The target was shikimate kinase from Planctomycetota: MPTLPLRRHIILMGLRASGKSTLGAETALLLGVPFVDLDDRTRAILGDPTVAKAFERVGEPGFRAAESTALAEALAQPPQVIALGGGTPTAPRAADALAAARRESRALLVFLDLPLELLAERLAAHQGDRPSLTGRGVVEEIEDVARMRRPLYAALAELRFFEPLRATALVSIITSQVGSDSSSTRG

The starting nanobody, numbered sequentially along its chain, was: QVKLQESGGGLVQPGESLTLSCAVSVRDFSSYIMGWYRQAPGKQREMVASIFPTGRTKYLDSVKGRFTVSRDNTKNTVKLQMNSLKPEDTAIYYCNANNRFGPGGLDYWGQGTQVTVSS

Structure prediction before any mutation:
């Protein structure tokens, strides 16, 4: 059957290590649309060679201001897949823009709400040249961050997944959601 | 160039106290999770105490009630008060400043300070 054009941005949210960028890039490839990593766009606006250096230079307020610009630019494009930064929904302007895009059916918001032990395991494995750590300390740190952030993600999300998701499965679900939306108001 | 400088380590008798301090040169210090980790010979580095931007703290079970972590956001310092020290607390203690869950996954470590509790 022919694939319908993507009608809404697909926005992936979740804590760091939830796999937003990998799933997002693969999903965008399958849908034939661009992929945007919002942290990378924010870095580019700020003019730094890496996200880490951008954040080090400008701090959280400076990063959030540039992030708001990056988000507005991404949402102004034709429908695409956008992976948010882990802290994007904590900024009021970004949260308002995301909520408006959802209300106006311009975006489908997806929360990758993976088990915290899995996130901690992934963060420990991808520390690079950092010292080896027990997983317990990382789990306790992510628990506190999750306590603060999960309600924000949940309030924005239209879809919420509690286990790792393959891009093929996400595309199938998105296609089903588009079909469901075709019965909207006749007024 | 971020620097974390630990101080306050040393050799003590069981039951004595030490205060570790860490001076941290980061922009936006108040946004970092600060922590103390320790590593004994032949073991992995383990979290001893963490203190969050909100002031919330977490402790390793074996030190709870004996150790207290605190931070001073105006002086960019974090301290670990270690009371009732035991031989099993002997380790190199490391200061950590991280925004691991933020953009870029920032994670900085000091060089460590030796704490030795003799028997």
């Amino acid at each position: 059957m022919p694939t319908l054009p993507l009608r809404r941005h697909i926005i992936l949210m979740g804590l760091r290590a939830s796999g937003k960028s990998t799933l997002g890039a693969e999903t965008a490839l399958l849908l034939g649309v661009p992929f945007v990593d919002l942290d990378d766009r924010t870095r580019a606006i700020l003019g730094d060679p890496t996200v880490a250096k951008a954040f080090e230079r400008v701090g959280e307020p400076g990063f959030r201001a540039a992030e708001s610009t990056a988000l507005a630019e991404a949402l102004a494009q034709p429908p695409q897949v956008i992976a948010l930064g882990g802290g994007t929904p904590t900024a009021p302007r970004a949260a308002d823009a995301l909520a408006a895009a959802r209300r106006e059916s311009r975006a489908l918001l997806v929360f990758l709400d993976l088990p915290l032990e899995l996130l901690a395991e992934r963060l420990a494995a991808h520390q690079g040249d950092r010292p080896s750590l027990t997983g317990r300390g990382v789990v306790e740190e992510i628990e506190d961050v999750a306590r603060m952030r999960r309600p924000l993600y949940a309030a924005l999300a239209e879809l919420r997944f509690f286990e790792p998701l393959r891009a093929t499965a996400l595309v199938s679900i998105i296609t089903s959601q588009v079909g469901s939306d075709s019965s909207s108001t006749r007024g | 160039q971020v620097k974390l400088q630990e101080s306050g380590g040393g050799l003590v008798q069981p039951g004595e106290s030490l205060t570790l301090s860490c001076a941290v040169s980061v922009r936006d210090f108040s946004s970092y999770i600060m922590g103390w980790y320790r590593q004994a010979p032949g073991k992995q580095r383990e979290m001893v105490a963490s203190i969050f931007p909100t002031g919330r703290t977490k402790y390793l079970d074996s030190v709870k009630g004996r150790f207290t972590v605190s931070r001073d956001n105006t002086k960019n310092t974090v301290k670990l008060q270690m009371n009732s020290l035991k031989p099993e607390d002997t380790a190199i203690y490391y200061c950590n400043a991280n925004n691991r869950f933020g953009p870029g996954g920032l994670d900085y470590w000091g060089q460590g300070t030796q704490v030795t509790v003799s028997s």

All structures and effects on binding described here came from computed models of the complex, not from measurements.

The first variant combined M34L, N98D and R100P, and was predicted to weaken binding greatly. In the starting design, binder R100 in CDR3 formed a salt bridge with target E141, and binder N98 hydrogen-bonded to the same glutamate. Framework M34 had no regular contact. The variant could not be placed reliably on the target, perhaps because it removed a positive charge and added a negative one beside an acid. The starting design remained the parent.

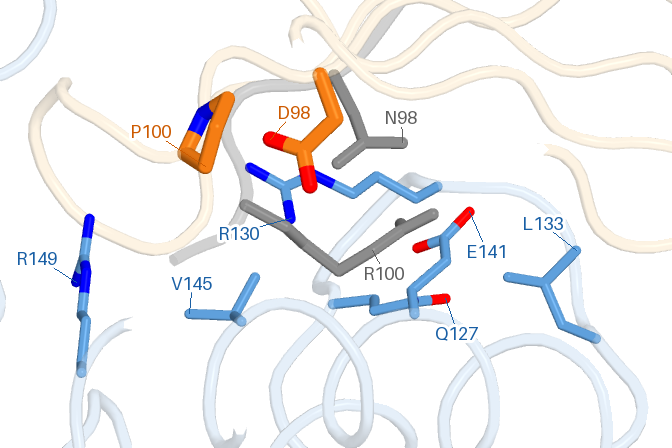
R100P and N98D are overlaid on the parent's pose near target R130, L133 and E141, with old side chains gray, new ones orange and target residues blue. These views use one predicted model apiece and draw its polar contacts as dashes; the discussion ignores those that don't recur across predictions.

With S31G, R56W, L106M and Y108G, predicted binding was much weaker. The swaps removed the charge that paired binder R56 with target D144 and the Y108 side chain that hydrogen-bonded to target E56. They also altered binder L106, which had rested against target A52, F55 and E56. No dependable complex emerged, and no single swap could be blamed.

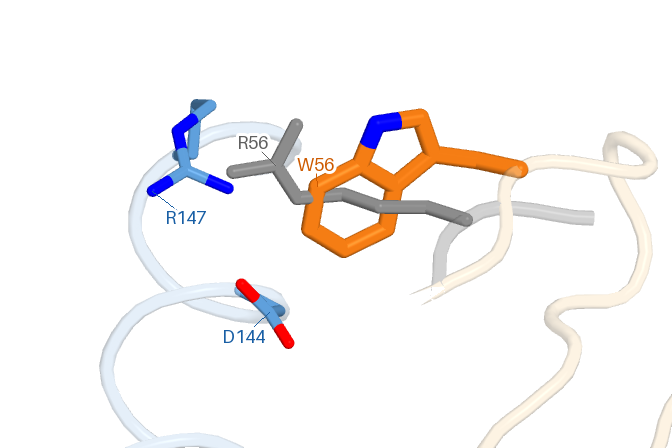
R56W is shown beside target D144 and R147.

R100E alone was far inferior by the score. It turned the binder's positive partner for target E141 into another acid, and the model no longer settled on a binding position. Repulsion in place of a salt bridge was the likely cause.

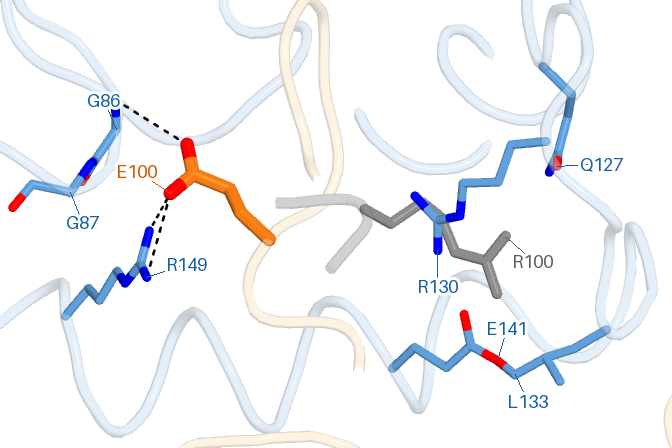
R100E is shown among target Q127, R130, L133, E141 and R149.

Together, D28I, R100F and F101L were expected to hurt badly. Binder F101 had nestled among target L123, E141, I142 and V145, a largely hydrophobic pocket that leucine might fill less well. Phenylalanine at binder position 100 could not keep the salt bridge. Without a trustworthy pose, these explanations could not be separated.

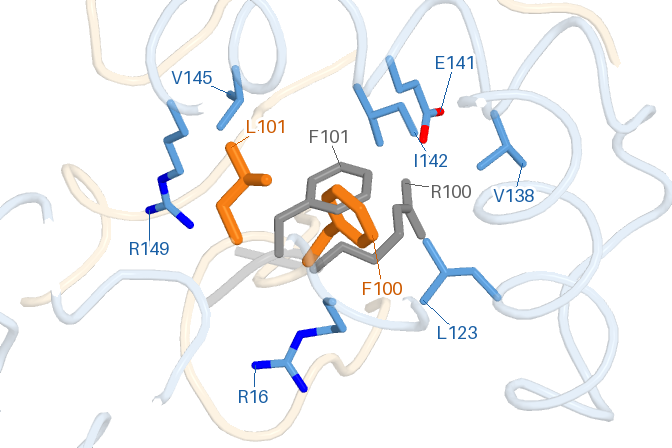
F101L and R100F appear with target R16, L123, E141, I142 and V145.

A variant carrying F52L, P103S, L106I and Y108R was predicted to be very harmful. In the parent, binder P103 lay against target F55 and F63, while F52 in CDR2 covered target E141 and D144. Serine would offer those aromatic rings less nonpolar surface and would loosen CDR3, but this was only one possible cause, since the variant's placement was uncertain.

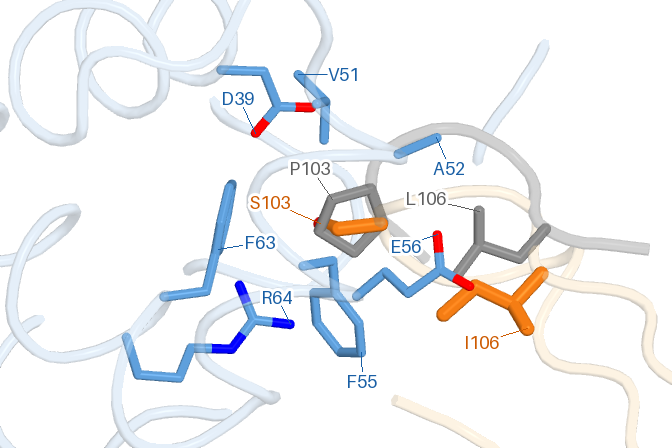
P103S and L106I are drawn with target A52, F55, E56 and F63.

The single swap R56I was predicted to be harmless, though it brought no gain, and the parent was kept. This CDR2 arginine had formed a salt bridge with target D144 while sitting near the like charge of target R147. Isoleucine made no lasting contact, and binder K58 also lost its hold on target E140. Relief from repulsion may have offset the lost attraction.

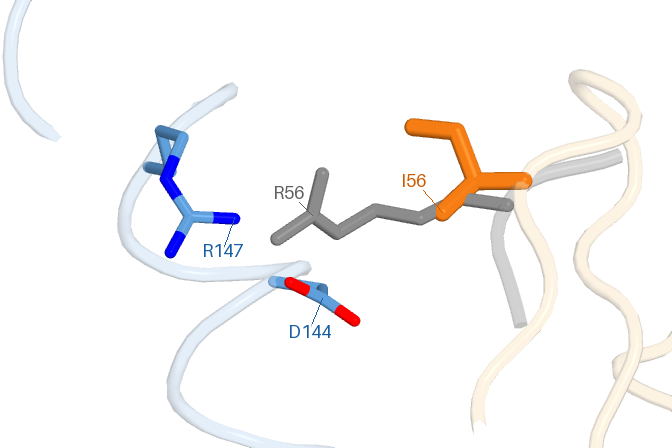
R56I is shown with target D144 and R147.

Combining R27G, F52Y and G105L made predicted binding far weaker. R27 in the binder's CDR1 had hydrogen-bonded to the backbone of target R57 and stretched along target V58 and G59, which glycine had no side chain to do. Binder G105 had bonded through its backbone to target R130. The model gave no reliable arrangement to show which change mattered.

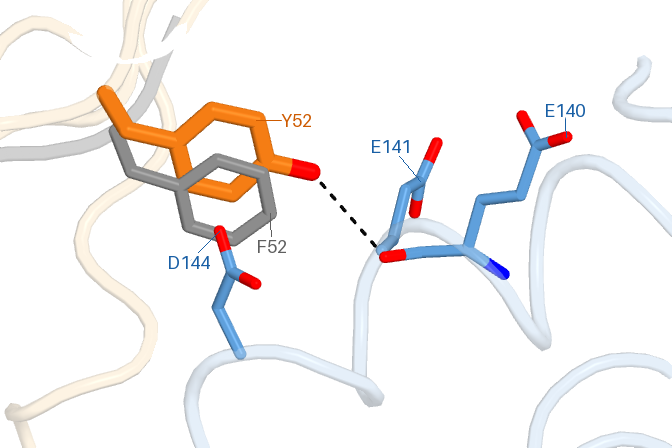
F52Y appears beside target E140, E141 and D144.

N98D, R100S and D107E were, as a set, greatly inferior by the score, and the binder's position became uncertain. Once again, target E141 was deprived of its positive partner and offered an acid at binder position 98. D107E preserved the charge that had paired with target R130, so it seemed the least likely cause.

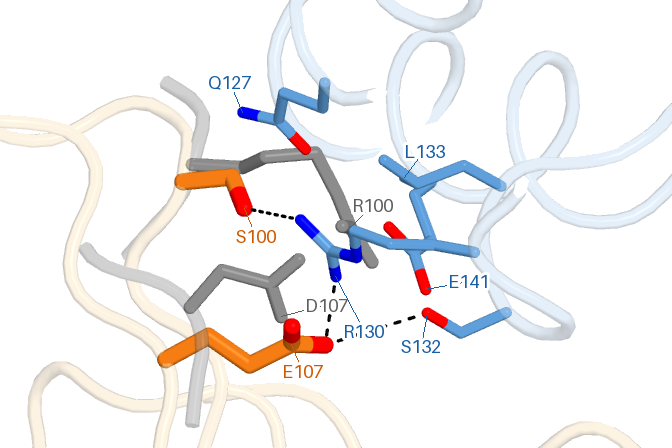
R100S and D107E are shown with target R130, S132, L133 and E141.

D28S by itself was predicted to strengthen binding, and this variant became the parent. The CDR1 aspartate had hydrogen-bonded to the backbone of target E60 at the price of bringing two negative charges together. Serine kept the bond and fitted against the glutamate, so removing the repulsion was a plausible source of the gain. Nearby, binder S31 gained a hydrogen bond to target E60. More distant contacts shifted both ways: binder G102 bonded to target R16, while the bond from binder Y37 to target E141 was among those lost.

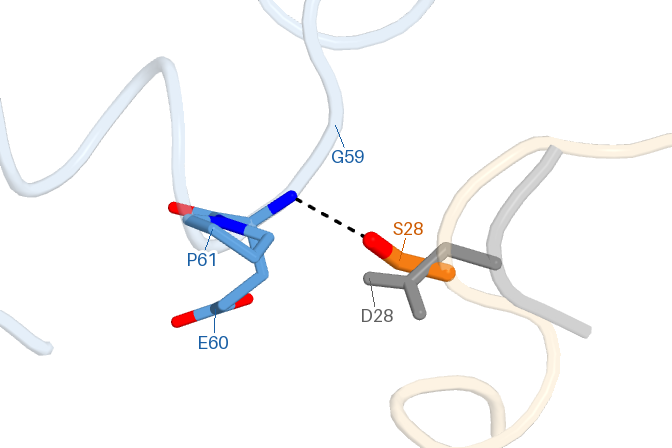
D28S is shown next to target G59, E60 and P61.

On this parent, R56N, F101Y and P103L were expected to hurt severely, and no convincing complex was found. Because position 56 had already tolerated isoleucine, suspicion fell on CDR3. Tyrosine would bring a hydroxyl into the pocket lined by target L123, I142 and V145, and leucine would replace the compact proline against target F55 and F63.

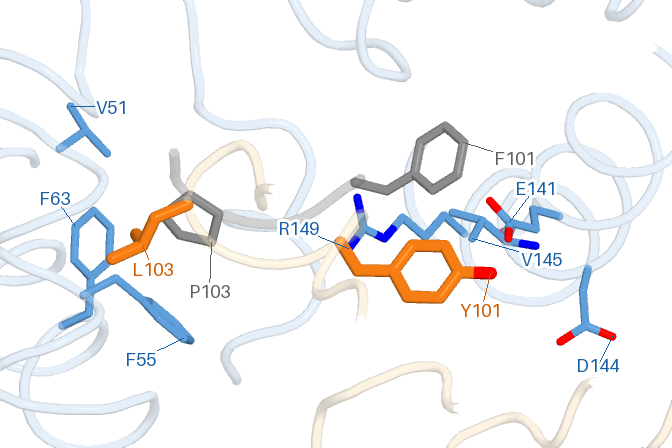
F101Y and P103L are overlaid on the parent's pose near target F55, F63, E141 and V145.

F101W was predicted to be helpful and was carried forward. Tryptophan retained the phenylalanine's pocket contacts and its backbone hydrogen bond to target R149. It also reached target R16 and hydrogen-bonded to target E141. The indole, a broad ring system with an NH donor, appeared to suit a hydrophobic pocket bordered by an acid.

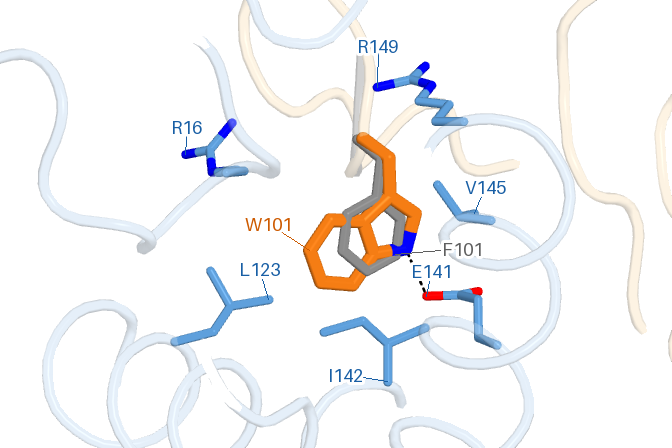
F101W is shown among target R16, L123, E141, I142, V145 and R149.

Predicted binding was weaker with R27T, I33L, F52L and T54Q. Binder T27 bonded to the backbone of target E56 but lacked the arginine's contacts along target R57, V58 and G59. Binder L52 touched target D144 but no longer E141, and binder Q54 only grazed target M148. The salt bridge from binder D107 to target R130 also disappeared. Several modest losses had probably added up.

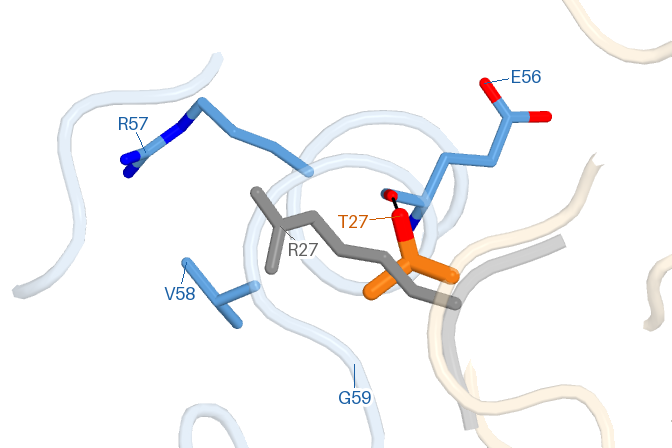
R27T is drawn with target E56, R57, V58 and G59.

D107E, now on its own, was superior by the score and joined the parent. Glutamate kept the salt bridge to target R130 and added a hydrogen bond to target S132, presumably through its longer reach. Its earlier appearance beside N98D and R100S showed how a useful swap could be hidden by the changes accompanying it.

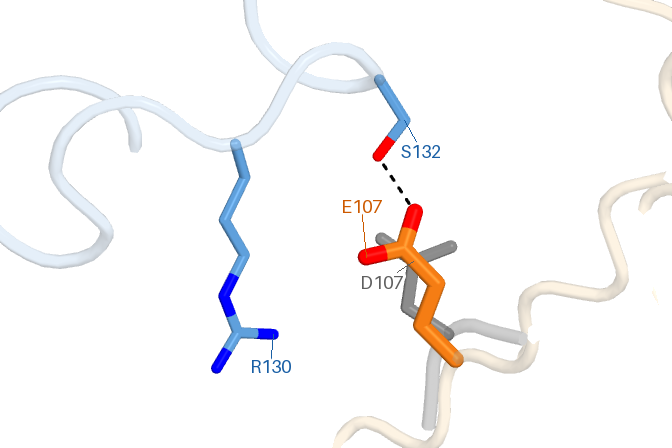
D107E is shown with target R130 and S132.

The next variant, K58Y with G105D and L106N, was expected to help, and all three swaps were kept. Binder K58 had by then only brushed target E140, whereas tyrosine lay against target E140 and D144. Binder D105 leaned on target R16 and formed a salt bridge with target R130, placing another acid at this basic patch. Binder N106 gave up the leucine's contacts with target F55 and E56 but hydrogen-bonded to the backbone of target A52. The gain could be credited only to the combination.

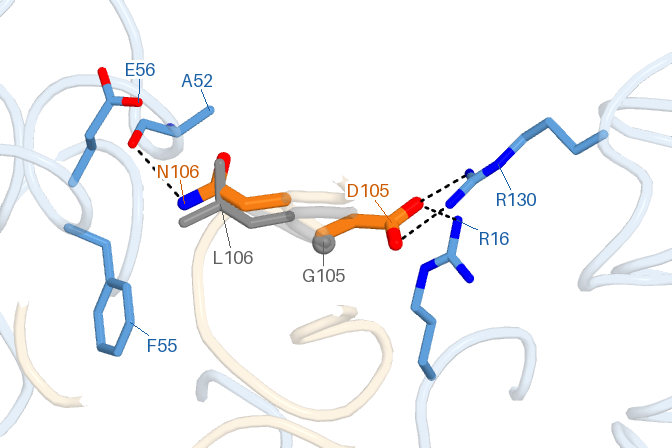
L106N and G105D appear with target R16, A52, F55, E56 and R130.

R100Q, W101F and P103V were predicted to weaken binding sharply. The nanobody moved to a different pose, with binder Q100 and F101 meeting the target around E163 and P164, and binder V103 finding no consistent partner. Loss of the salt bridge to target E141 fitted the earlier pattern at position 100, although the other swaps may have contributed.

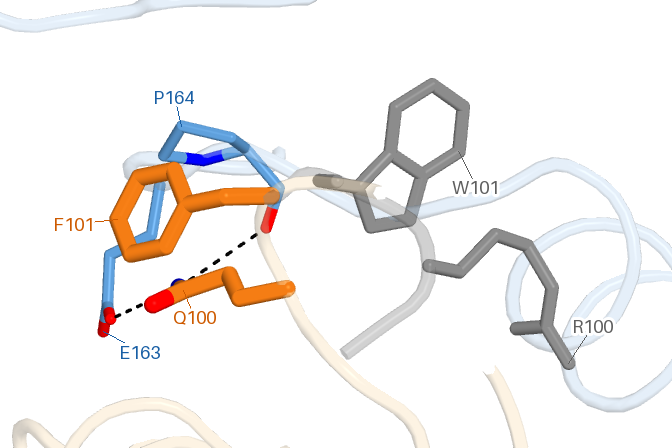
R100Q and W101F are shown near target E163 and P164, with the parent overlaid on the variant's pose.

With I33S, F52W, R100K and W101F, predicted binding was stronger, and the variant became the parent. Binder K100 preserved the salt bridge to target E141 without the arginine's close approach to positively charged target R130. Binder S33 hydrogen-bonded to target E141, which isoleucine had merely touched, while binder N98 lost its bond there. The larger W52 extended to target E140, and binder T54 gained a hydrogen bond to target D144. Binder F101 still occupied the pocket but lacked the tryptophan's side-chain hydrogen bond. Whether that reversal helped or was simply outweighed could not be told.

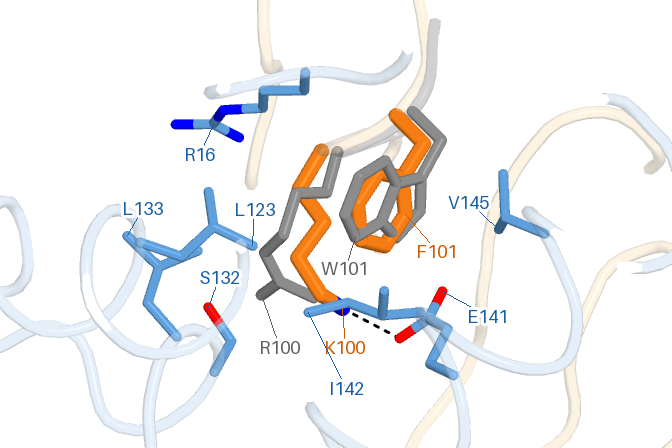
W101F and R100K are shown among target R16, L123, L133, E141, I142 and V145.

G104A, N106I and Y108K together were inferior by the score. Binder A104 made fuller contact with target V51 and A52, and binder I106 reached target F55 but lost the hydrogen bond to the backbone of target A52. Binder K108 exchanged the tyrosine's hydrogen bond and close fit with target E56 for a salt bridge. With gains as well as losses, the contacts did not clearly explain the result.

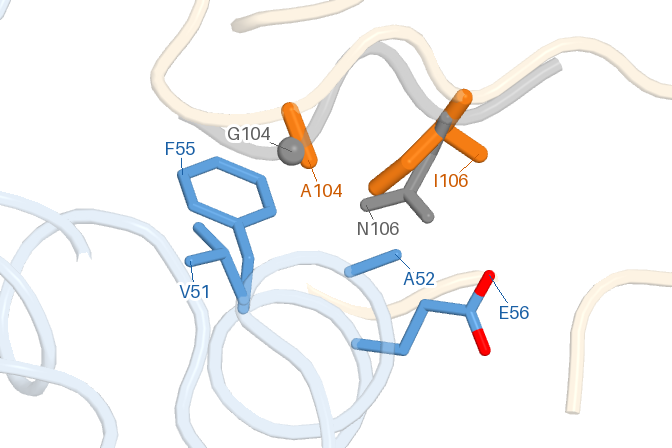
N106I and G104A are drawn with target V51, A52, F55 and E56.

The best design overall therefore carried D28S, I33S, F52W, K58Y, R100K, G105D, L106N and D107E, with position 101 back at phenylalanine. Its predicted binding was far stronger than that of the starting design, and its interface was modelled with confidence.

Its sequence was: QVKLQESGGGLVQPGESLTLSCAVSVRSFSSYSMGWYRQAPGKQREMVASIWPTGRTYYLDSVKGRFTVSRDNTKNTVKLQMNSLKPEDTAIYYCNANNKFGPGDNEYWGQGTQVTVSS

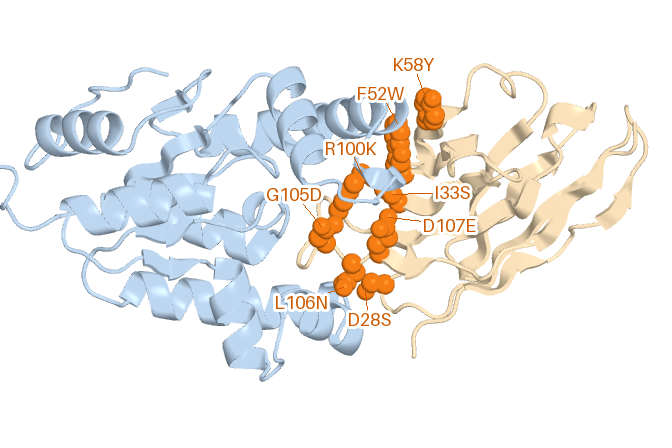
The whole final complex is shown with the target pale blue, the binder pale orange and the side chains that differ from the start as orange spheres.

Against this target, the predictions most consistently favored a positive side chain at binder position 100, paired with target E141. Arginine and lysine both served, whereas every variant without that charge fared far worse, although only the glutamate swap was tested alone. Next door, they favored phenylalanine or tryptophan at binder position 101 for the pocket of target L123, I142 and V145, with tryptophan ahead in the only direct comparison. Single swaps also supported glutamate over aspartate at binder position 107, facing target R130 and S132, and neutral serine over aspartate at binder position 28, beside target E60.

Evidence from combined swaps was less certain. It favored an acid at binder position 105 near target R16 and R130, aromatic rings at binder positions 52 and 58 around target E140, and small hydrogen-bonding side chains at binder positions 33 and 106. It also supported keeping binder P103 against target F55 and F63, binder Y108 against target E56, and binder R27 along target R57 to G59. The salt bridge from binder R56 appeared dispensable.

The predictions argued against acids at binder positions 28 and 100, and probably 98, where they would face the target's own glutamates. They favored changes that preserved the central salt bridge and aromatic pocket while easing a repulsion or adding a contact around them.